The target is an ABC transporter domain-containing protein: MTITATSTSAPETERVEPEVLLDVRAISKSFGGRVVLNDMSMRVHAGEVVAFLGANGSGKSTTLRAVNGLIEADSGDIEITGVRLNEASSARKAEARRAAATVFQKIHLVPRRTALQNVCAGGFSRLPAWRSIPPLFGDELKEEAMACLERVGLADRAHDKAGSLSGGQQQRVAIARALCQRPRMILADEPVSALDPRAADDVMRLLRQLAVEEGLGVAAVLHQPQLARLYADRVIGLRDGHLVFDCPTAELDDTELAALYL

The starting binder is a nanobody, numbered sequentially along its chain: EVQLVESGGGVVQPGGSLRLSCAASGFTDPIFLMYWYRQAAGIERELIARIDSLGRTEYVDSVKGRFTISRDNSENTMYLQMNSLRAEDTGLYYCAAATIPPNTREVYRYWGQGTLVTVSS

Co-folded model of the target and the binder:
Amino acid sequence: MTITATSTSAPETERVEPEVLLDVRAISKSFGGRVVLNDMSMRVHAGEVVAFLGANGSGKSTTLRAVNGLIEADSGDIEITGVRLNEASSARKAEARRAAATVFQKIHLVPRRTALQNVCAGGFSRLPAWRSIPPLFGDELKEEAMACLERVGLADRAHDKAGSLSGGQQQRVAIARALCQRPRMILADEPVSALDPRAADDVMRLLRQLAVEEGLGVAAVLHQPQLARLYADRVIGLRDGHLVFDCPTAELDDTELAALYL
Amino acid sequence: EVQLVESGGGVVQPGGSLRLSCAASGFTDPIFLMYWYRQAAGIERELIARIDSLGRTEYVDSVKGRFTISRDNSENTMYLQMNSLRAEDTGLYYCAAATIPPNTREVYRYWGQGTLVTVSS
């Protein structure tokens, strides 16, 4: 008696909704009576690049700073990876915010430290406090930091002082440091504004690649609509603290875009 | 051909340990997230742990401190180290993996066939 053969089948596959990594709900912010955000809402999903467009002072960077905790919104709610910040304990809030790593225009690397040492700083939250001092880094963190540098194409420069690197290279080190935080998303506040066009294109291409390959959400403040057209999946237009539009990049209307700057 | 193959299941005494493996092959898109699910008899599959390509881990409360999820540097194999096993850990353990094809920007989740873990005296 021959027993029937083992079933060999392709794995079950299903389309799933992308996870909502960031949900900003109706936040408002004033500084000294000057309204900077008014009822601002937006979302970022896993694997999505979202670009913020608008004139200086329109609230783009203020939105990202409210998410990462550099400012506190006057009202509204922010949810990061399912954690509502208004309702969370201080410890849970801090953990949720660590899921959103920030990259700035003004690069905050320690110029006298190597690229590798700067990248290791992204992993400090996973160490006991006494091991956060640079000479006490474990080999595991250094290996992780090296892998992050390799991912941004700078493994060969790991032992160079950060101050000796070009602006574009320094921004890639900052992105590697962000990756070493093991984030779910990257908040990029004018990440390419100080870079020449080739370096800016390279940085934006890297951010898009990270979104697709690592499933990261990316929210980037950009001044150049052409970079948003090339690299963003959605664009959010802000004017005077108000959301003017939020649409897929392919649907971005030149008339609406121009209106942001009036 | 896309495959997820679990192994390492078996029968173990309460308080014992098992190490599950999941080998992923045939994927053309990078796997950004891998999962372990558990299904006890008569119950829907429940997520118990997940790990992303950057090493970030998340666990449900019932397994925290007892189970450790890890992922090979090559990102082709995921593991679940299960310590201090209890009768309620008995079930079919499934591996899952998620990808985002660049041209669709949609998330796809793939399932393995499962490996049985029995915790009994």

All structures and binding effects here are computed rather than measured, so however plausible, they remain predictions.

How does A98E/Y108W alter the way the binder recognises the target?

Predicted recognition improves, and this mutant becomes the working design. In the binder's CDR3 loop, Tyr108 lies against target Arg15, whereas the broader tryptophan ring also covers Glu14. Glu98 only grazes target Val16, where alanine makes no lasting contact. The added packing at 108 is a likely reason, though neither replacement is tested alone.

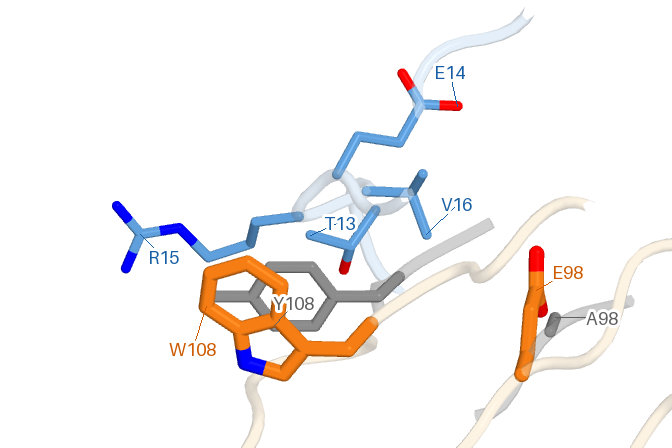
Y108W and A98E by target Thr13 to Val16, with old side chains gray, new ones orange and target residues blue. These views use one predicted model apiece and draw its polar contacts as dashes; the text counts only contacts that most of the models share.

With F32S/R109I, would the binder hold the target more firmly?

No, far less firmly in the prediction, which finds no reliable binding position. Phe32 in CDR1 rests on target Glu214 and Gly215, a surface that serine is probably too small to cover. Arg109 in CDR3 pairs its backbone with target Glu14 and adds a salt bridge that isoleucine cannot make. Either loss could matter.

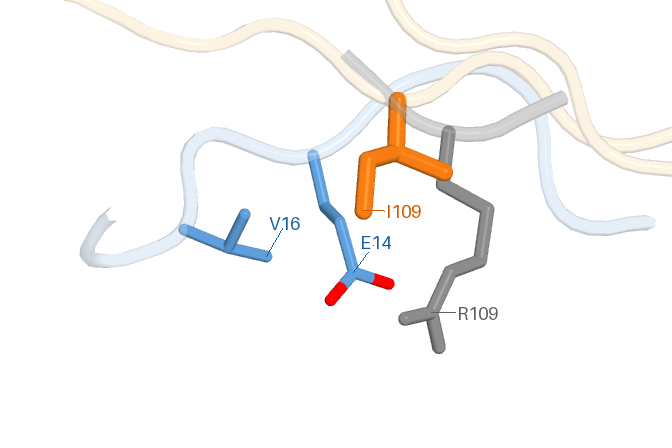
R109I beside target Glu14 and Val16.

Does L54F/I100V/T104P raise, lower or preserve binding?

It sharply lowers predicted binding, leaving the binder's placement uncertain. Leu54 in CDR2 sits loosely by target Leu179, Pro183 and Leu216, and Ile100 in CDR3 skims the surface around target Val212. Phenylalanine may crowd the first site and valine underfill the second. Binder Thr104 has no stable partner, but proline could bend its loop.

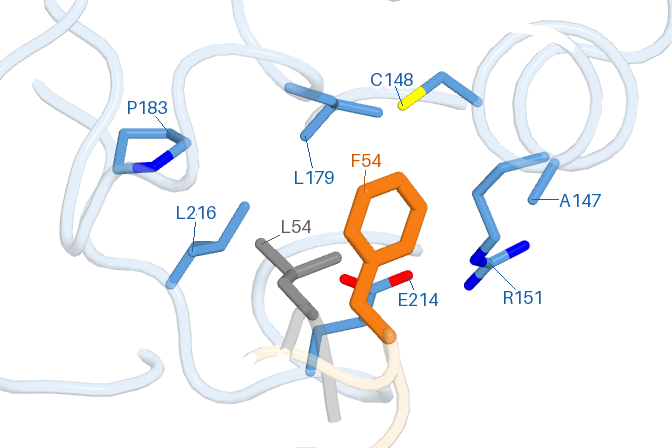
L54F among target residues including Leu179, Pro183, Glu214 and Leu216.

What does F32T/S53T/R109Q do to recognition?

Predicted recognition worsens greatly, and no convincing complex forms. The binder again gives up the Phe32 ring and the Arg109 charge, this time for polar side chains. Ser53 in CDR2 hydrogen-bonds to target Glu214, and threonine keeps the hydroxyl but adds a methyl group. The three effects cannot be separated.

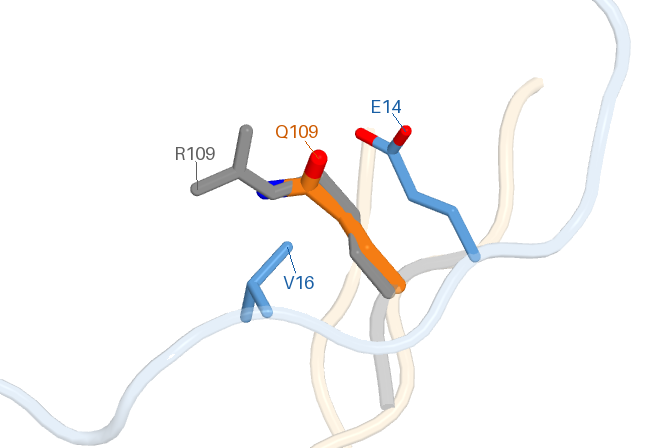
R109Q near target Glu14 and Val16.

Would R105K/W108Y give the binder a firmer hold?

No, the modelled hold is weaker. In CDR3, Lys105 still lies against target Glu48 and Asp233 but lacks arginine's salt bridge to Glu48. Tyr108 contacts target Thr13 and Arg15 while leaving Glu14, and binder Trp111 loses its hydrogen bond to that glutamate. Either site may account for the decline.

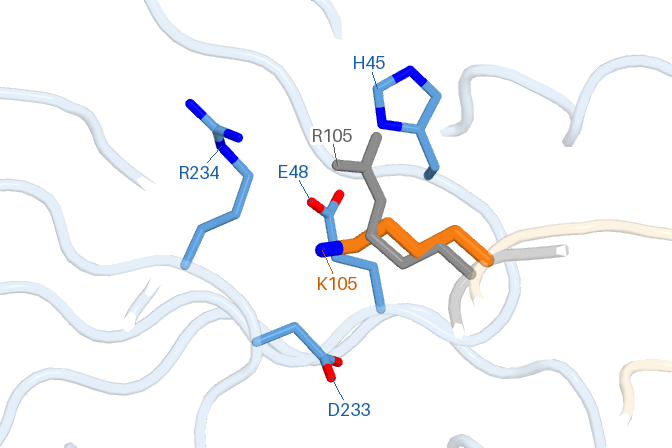
R105K with target His45, Glu48, Asp233 and Arg234.

Is binding raised, lowered or preserved by F32H/S53V/V107D?

Computed binding falls steeply, with no dependable fit to the target. Histidine makes the ring at 32 more polar, and valine removes the hydroxyl that binds target Glu214. Val107 in CDR3 pairs its backbone with target Val16 and nestles against Val16 and Pro18, a nonpolar patch that probably suits aspartate poorly.

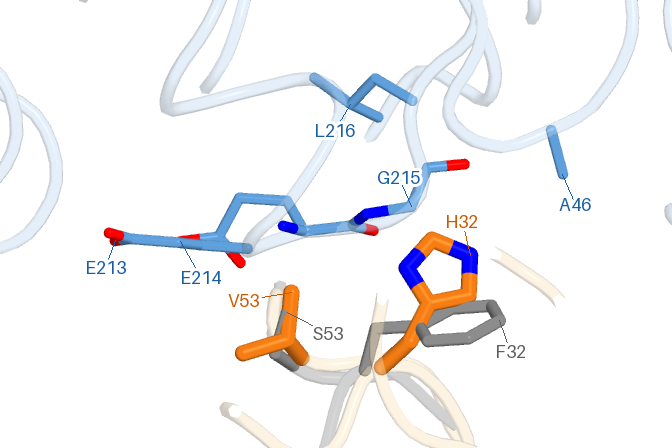
F32H and S53V, laid onto the earlier design's pose, near target Glu213 to Leu216.

How does recognition respond to S53T/W108Y?

It is predicted to worsen. Thr53 keeps the hydrogen bond to target Glu214, while the smaller ring at 108 again trades target Glu14 for Thr13. A second decline with tyrosine points toward a preference for tryptophan, although threonine's extra bulk may contribute.

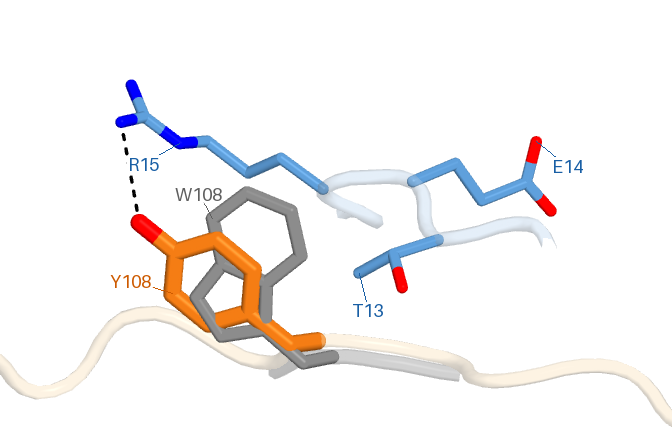
W108Y alongside target Thr13, Glu14 and Arg15.

If the binder carried F32Y/N103Q, would it grip more firmly?

No, the predicted grip is about the same, and the working design stays as it is. Tyr32 covers target Glu214 and Gly215 as phenylalanine does, suggesting room for a hydroxyl. Neither amide at CDR3 position 103 makes a lasting contact. Binder Arg105 exchanges its salt bridge with target Glu48 for a hydrogen bond to the Gly47 backbone.

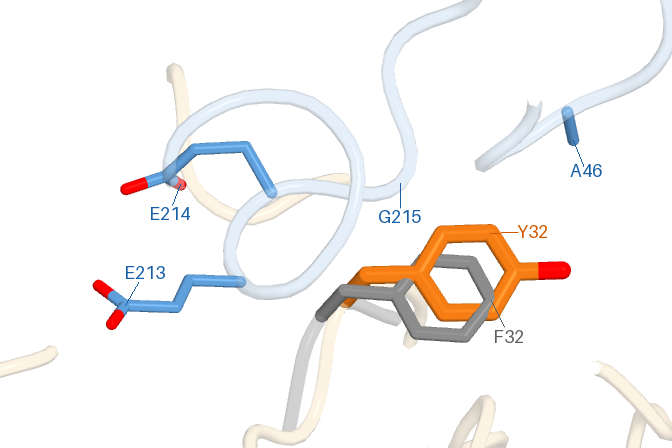
F32Y next to target Ala46, Glu213, Glu214 and Gly215.

Does P30T/R50S strengthen, weaken or preserve binding?

It greatly weakens predicted binding, and the binder cannot be placed with confidence. Pro30 in CDR1 leans on target Glu213 and may stiffen its own loop in a way threonine cannot. Arg50 in CDR2 forms a salt bridge with target Glu19. Serine gives that up, even if it eases repulsion from nearby target Arg184.

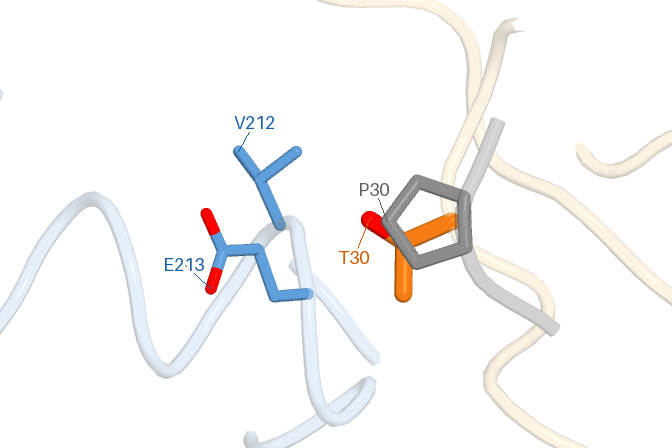
P30T beside target Val212 and Glu213.

How does R56Y/I100V change recognition of the target?

Modelled recognition becomes much worse, with no trustworthy arrangement of the two proteins. Arg56 in CDR2 hydrogen-bonds to the backbone of target Arg182 and lies along Arg184 despite their like charges. A rigid tyrosine may not reproduce that reach. Valine also shortens a side chain that only just meets the target around Val212.

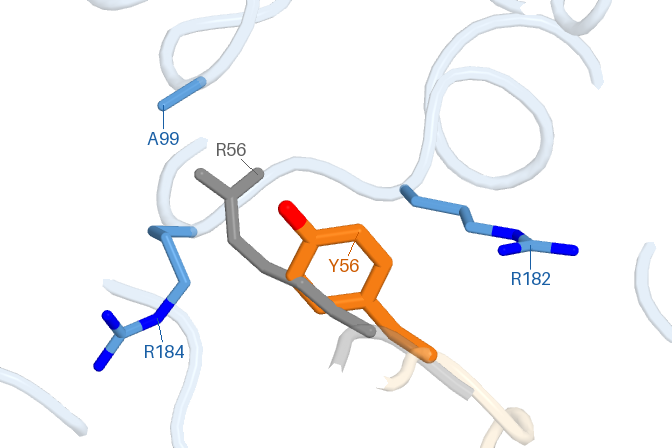
R56Y with target Ala99, Arg182 and Arg184.

Would the target be held more tightly with G55N/R109Y?

No, the expected hold is far looser, and the binding position is unresolved. Gly55 in CDR2 brushes target Arg182, where a side chain might crowd the contact or strain the turn. Tyrosine at 109 could in principle lie on target Val16 as arginine does, but offers Glu14 no positive charge.

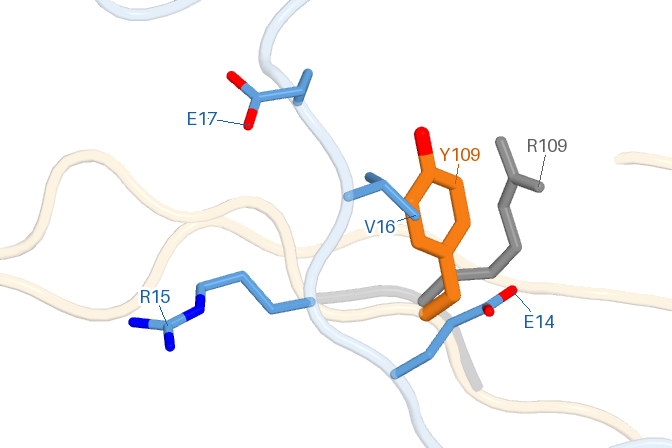
R109Y, laid onto the earlier design's pose, by target Glu14 to Glu17.

Does binding rise, fall or stay level with E58Y/W108Y?

Predicted binding falls a long way, and no credible complex emerges. Glu58 in CDR2 forms a salt bridge with target Arg184, which tyrosine cannot replace. The other mutants carrying W108Y decline less, so losing this charge pair plausibly adds to the damage.

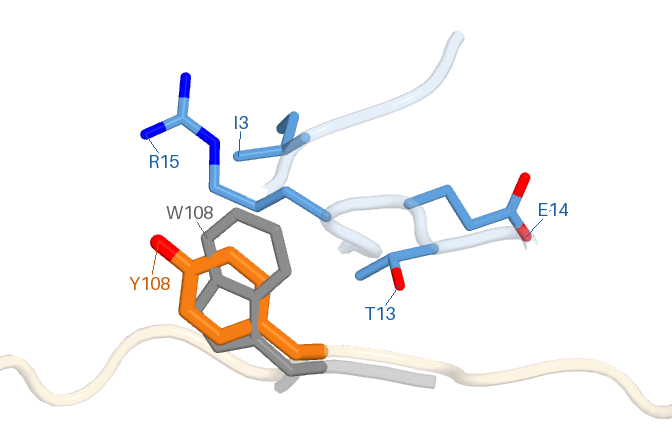
W108Y near target Ile3, Thr13, Glu14 and Arg15.

What happens to recognition with S53N/I100M?

It worsens markedly in the prediction. Asn53 retains the hydrogen bond to target Glu214 and also presses against it. Met100 settles on target Gly47, replacing isoleucine's light touches across Ala46, Gly47, Ala211, Val212 and Gly215. These contacts do not explain so large a drop.

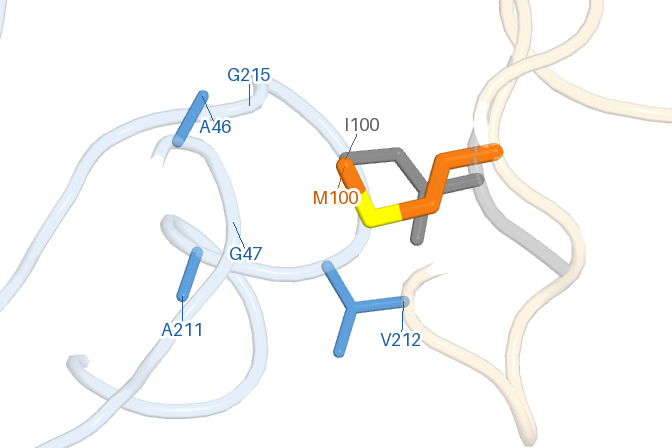
I100M amid target Ala46, Gly47, Ala211, Val212 and Gly215.

With P30N/V107W/W108R, would the binder hold on more firmly?

No, far less firmly by the computation, which gives no settled placement. Asparagine removes the proline ring beside target Glu213. Tryptophan may be too large for valine's seat on target Val16 and Pro18, and arginine at 108 would bring a positive charge up against target Arg15.

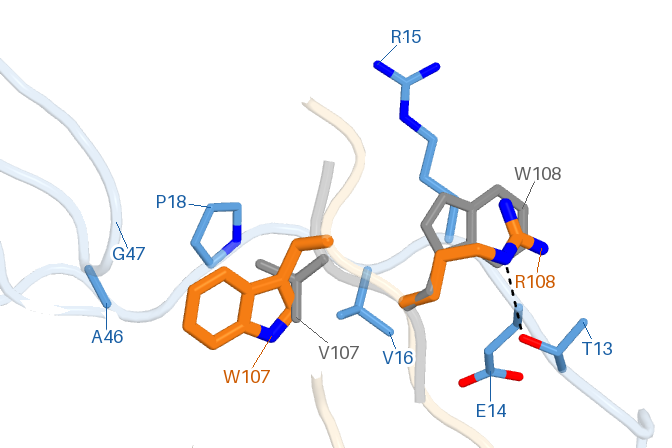
V107W and W108R with target residues including Glu14, Arg15, Val16 and Pro18.

Does L33I/T57E/Y110D raise, lower or preserve binding?

It raises predicted binding, and all three replacements join the working design. In CDR3, Asp110 keeps tyrosine's packing against target Thr13 and adds a hydrogen bond, for which its carboxylate is a good acceptor. Positions 33 in CDR1 and 57 in CDR2 make no lasting target contact before or after, though they could act indirectly. Binder Ile100 now rests on target Val212 and binder Trp108 on Thr13. Binder Arg109 loses its salt bridge to Glu14, so that bridge appears dispensable here.

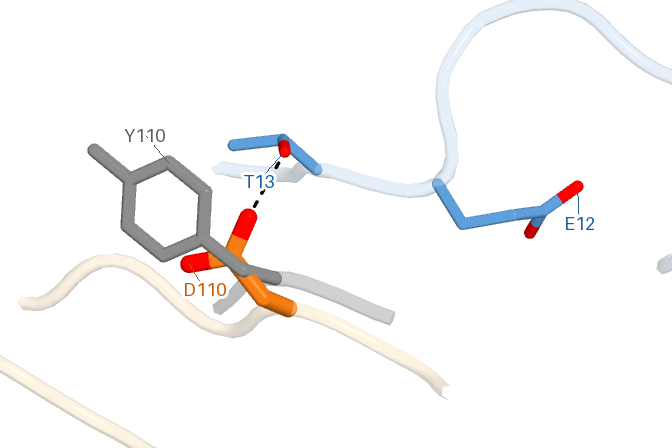
Y110D beside target Glu12 and Thr13.

How does D52G/P101S alter recognition?

Predicted recognition improves, and both replacements are kept. Asp52 in CDR2 only brushes target Pro183 and Arg184, and glycine makes no stable contact. Neither does proline or serine at CDR3 position 101. Elsewhere, binder Leu54 leaves target Arg182 and gains Glu214 and Leu216, while binder Arg105 gains a hydrogen bond to the target's Gly47 backbone and stops packing against Asp233. More flexible loops may let these neighbours settle better.

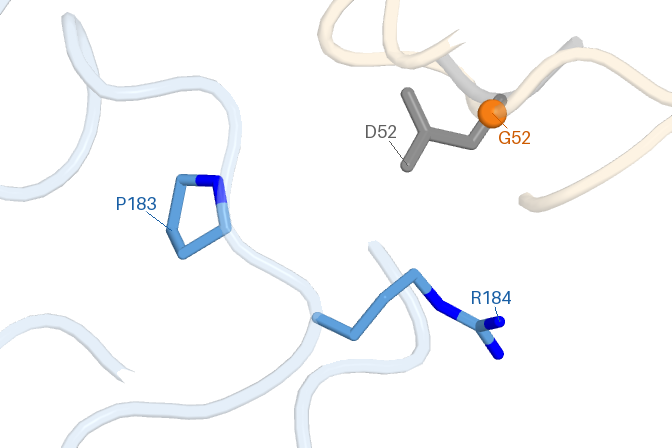
D52G near target Pro183 and Arg184.

Which design comes out best overall?

It carries L33I/D52G/T57E/A98E/P101S/Y108W/Y110D, has a confidently modelled interface and is predicted to bind far better than the starting binder: EVQLVESGGGVVQPGGSLRLSCAASGFTDPIFIMYWYRQAAGIERELIARIGSLGREEYVDSVKGRFTISRDNSENTMYLQMNSLRAEDTGLYYCAAETISPNTREVWRDWGQGTLVTVSS

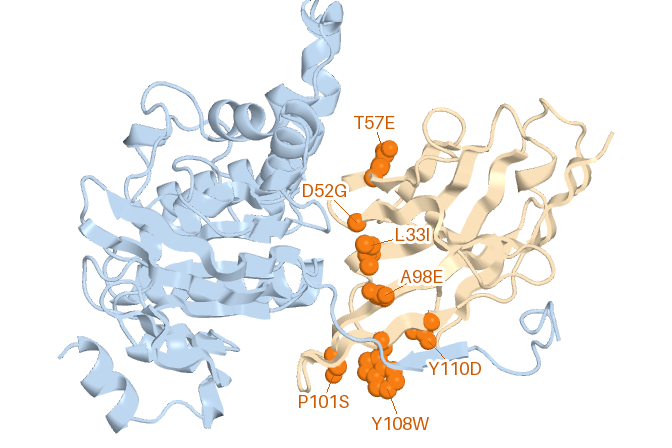
The final complex, with the target pale blue, the binder pale orange and side chains that differ from the start as orange spheres.

What does this target want from a binder?

The predictions favor backbone pairing of binder residues 107, 109 and 111 with target Val16, Glu14 and Glu12. Along that stretch they favor compact, nonpolar Val107, broad Trp108, long Arg109 and a hydrogen-bond acceptor such as Asp110. Around target Val212 to Leu216, they favor binder Pro30, phenylalanine or tyrosine at 32, small Ser53, and aliphatic Leu54 and Ile100. Binder Arg50, Arg56, Glu58 and Arg105 supply opposite charges to target Glu19, Glu95, Arg184 and Asp233, respectively.

Every mutant combines replacements, so these individual preferences are inferences. Together, the predictions argue against removing those charged partners, shrinking the rings at 32 or 108, adding bulk at 53 to 55, or placing a charged or large side chain at 107.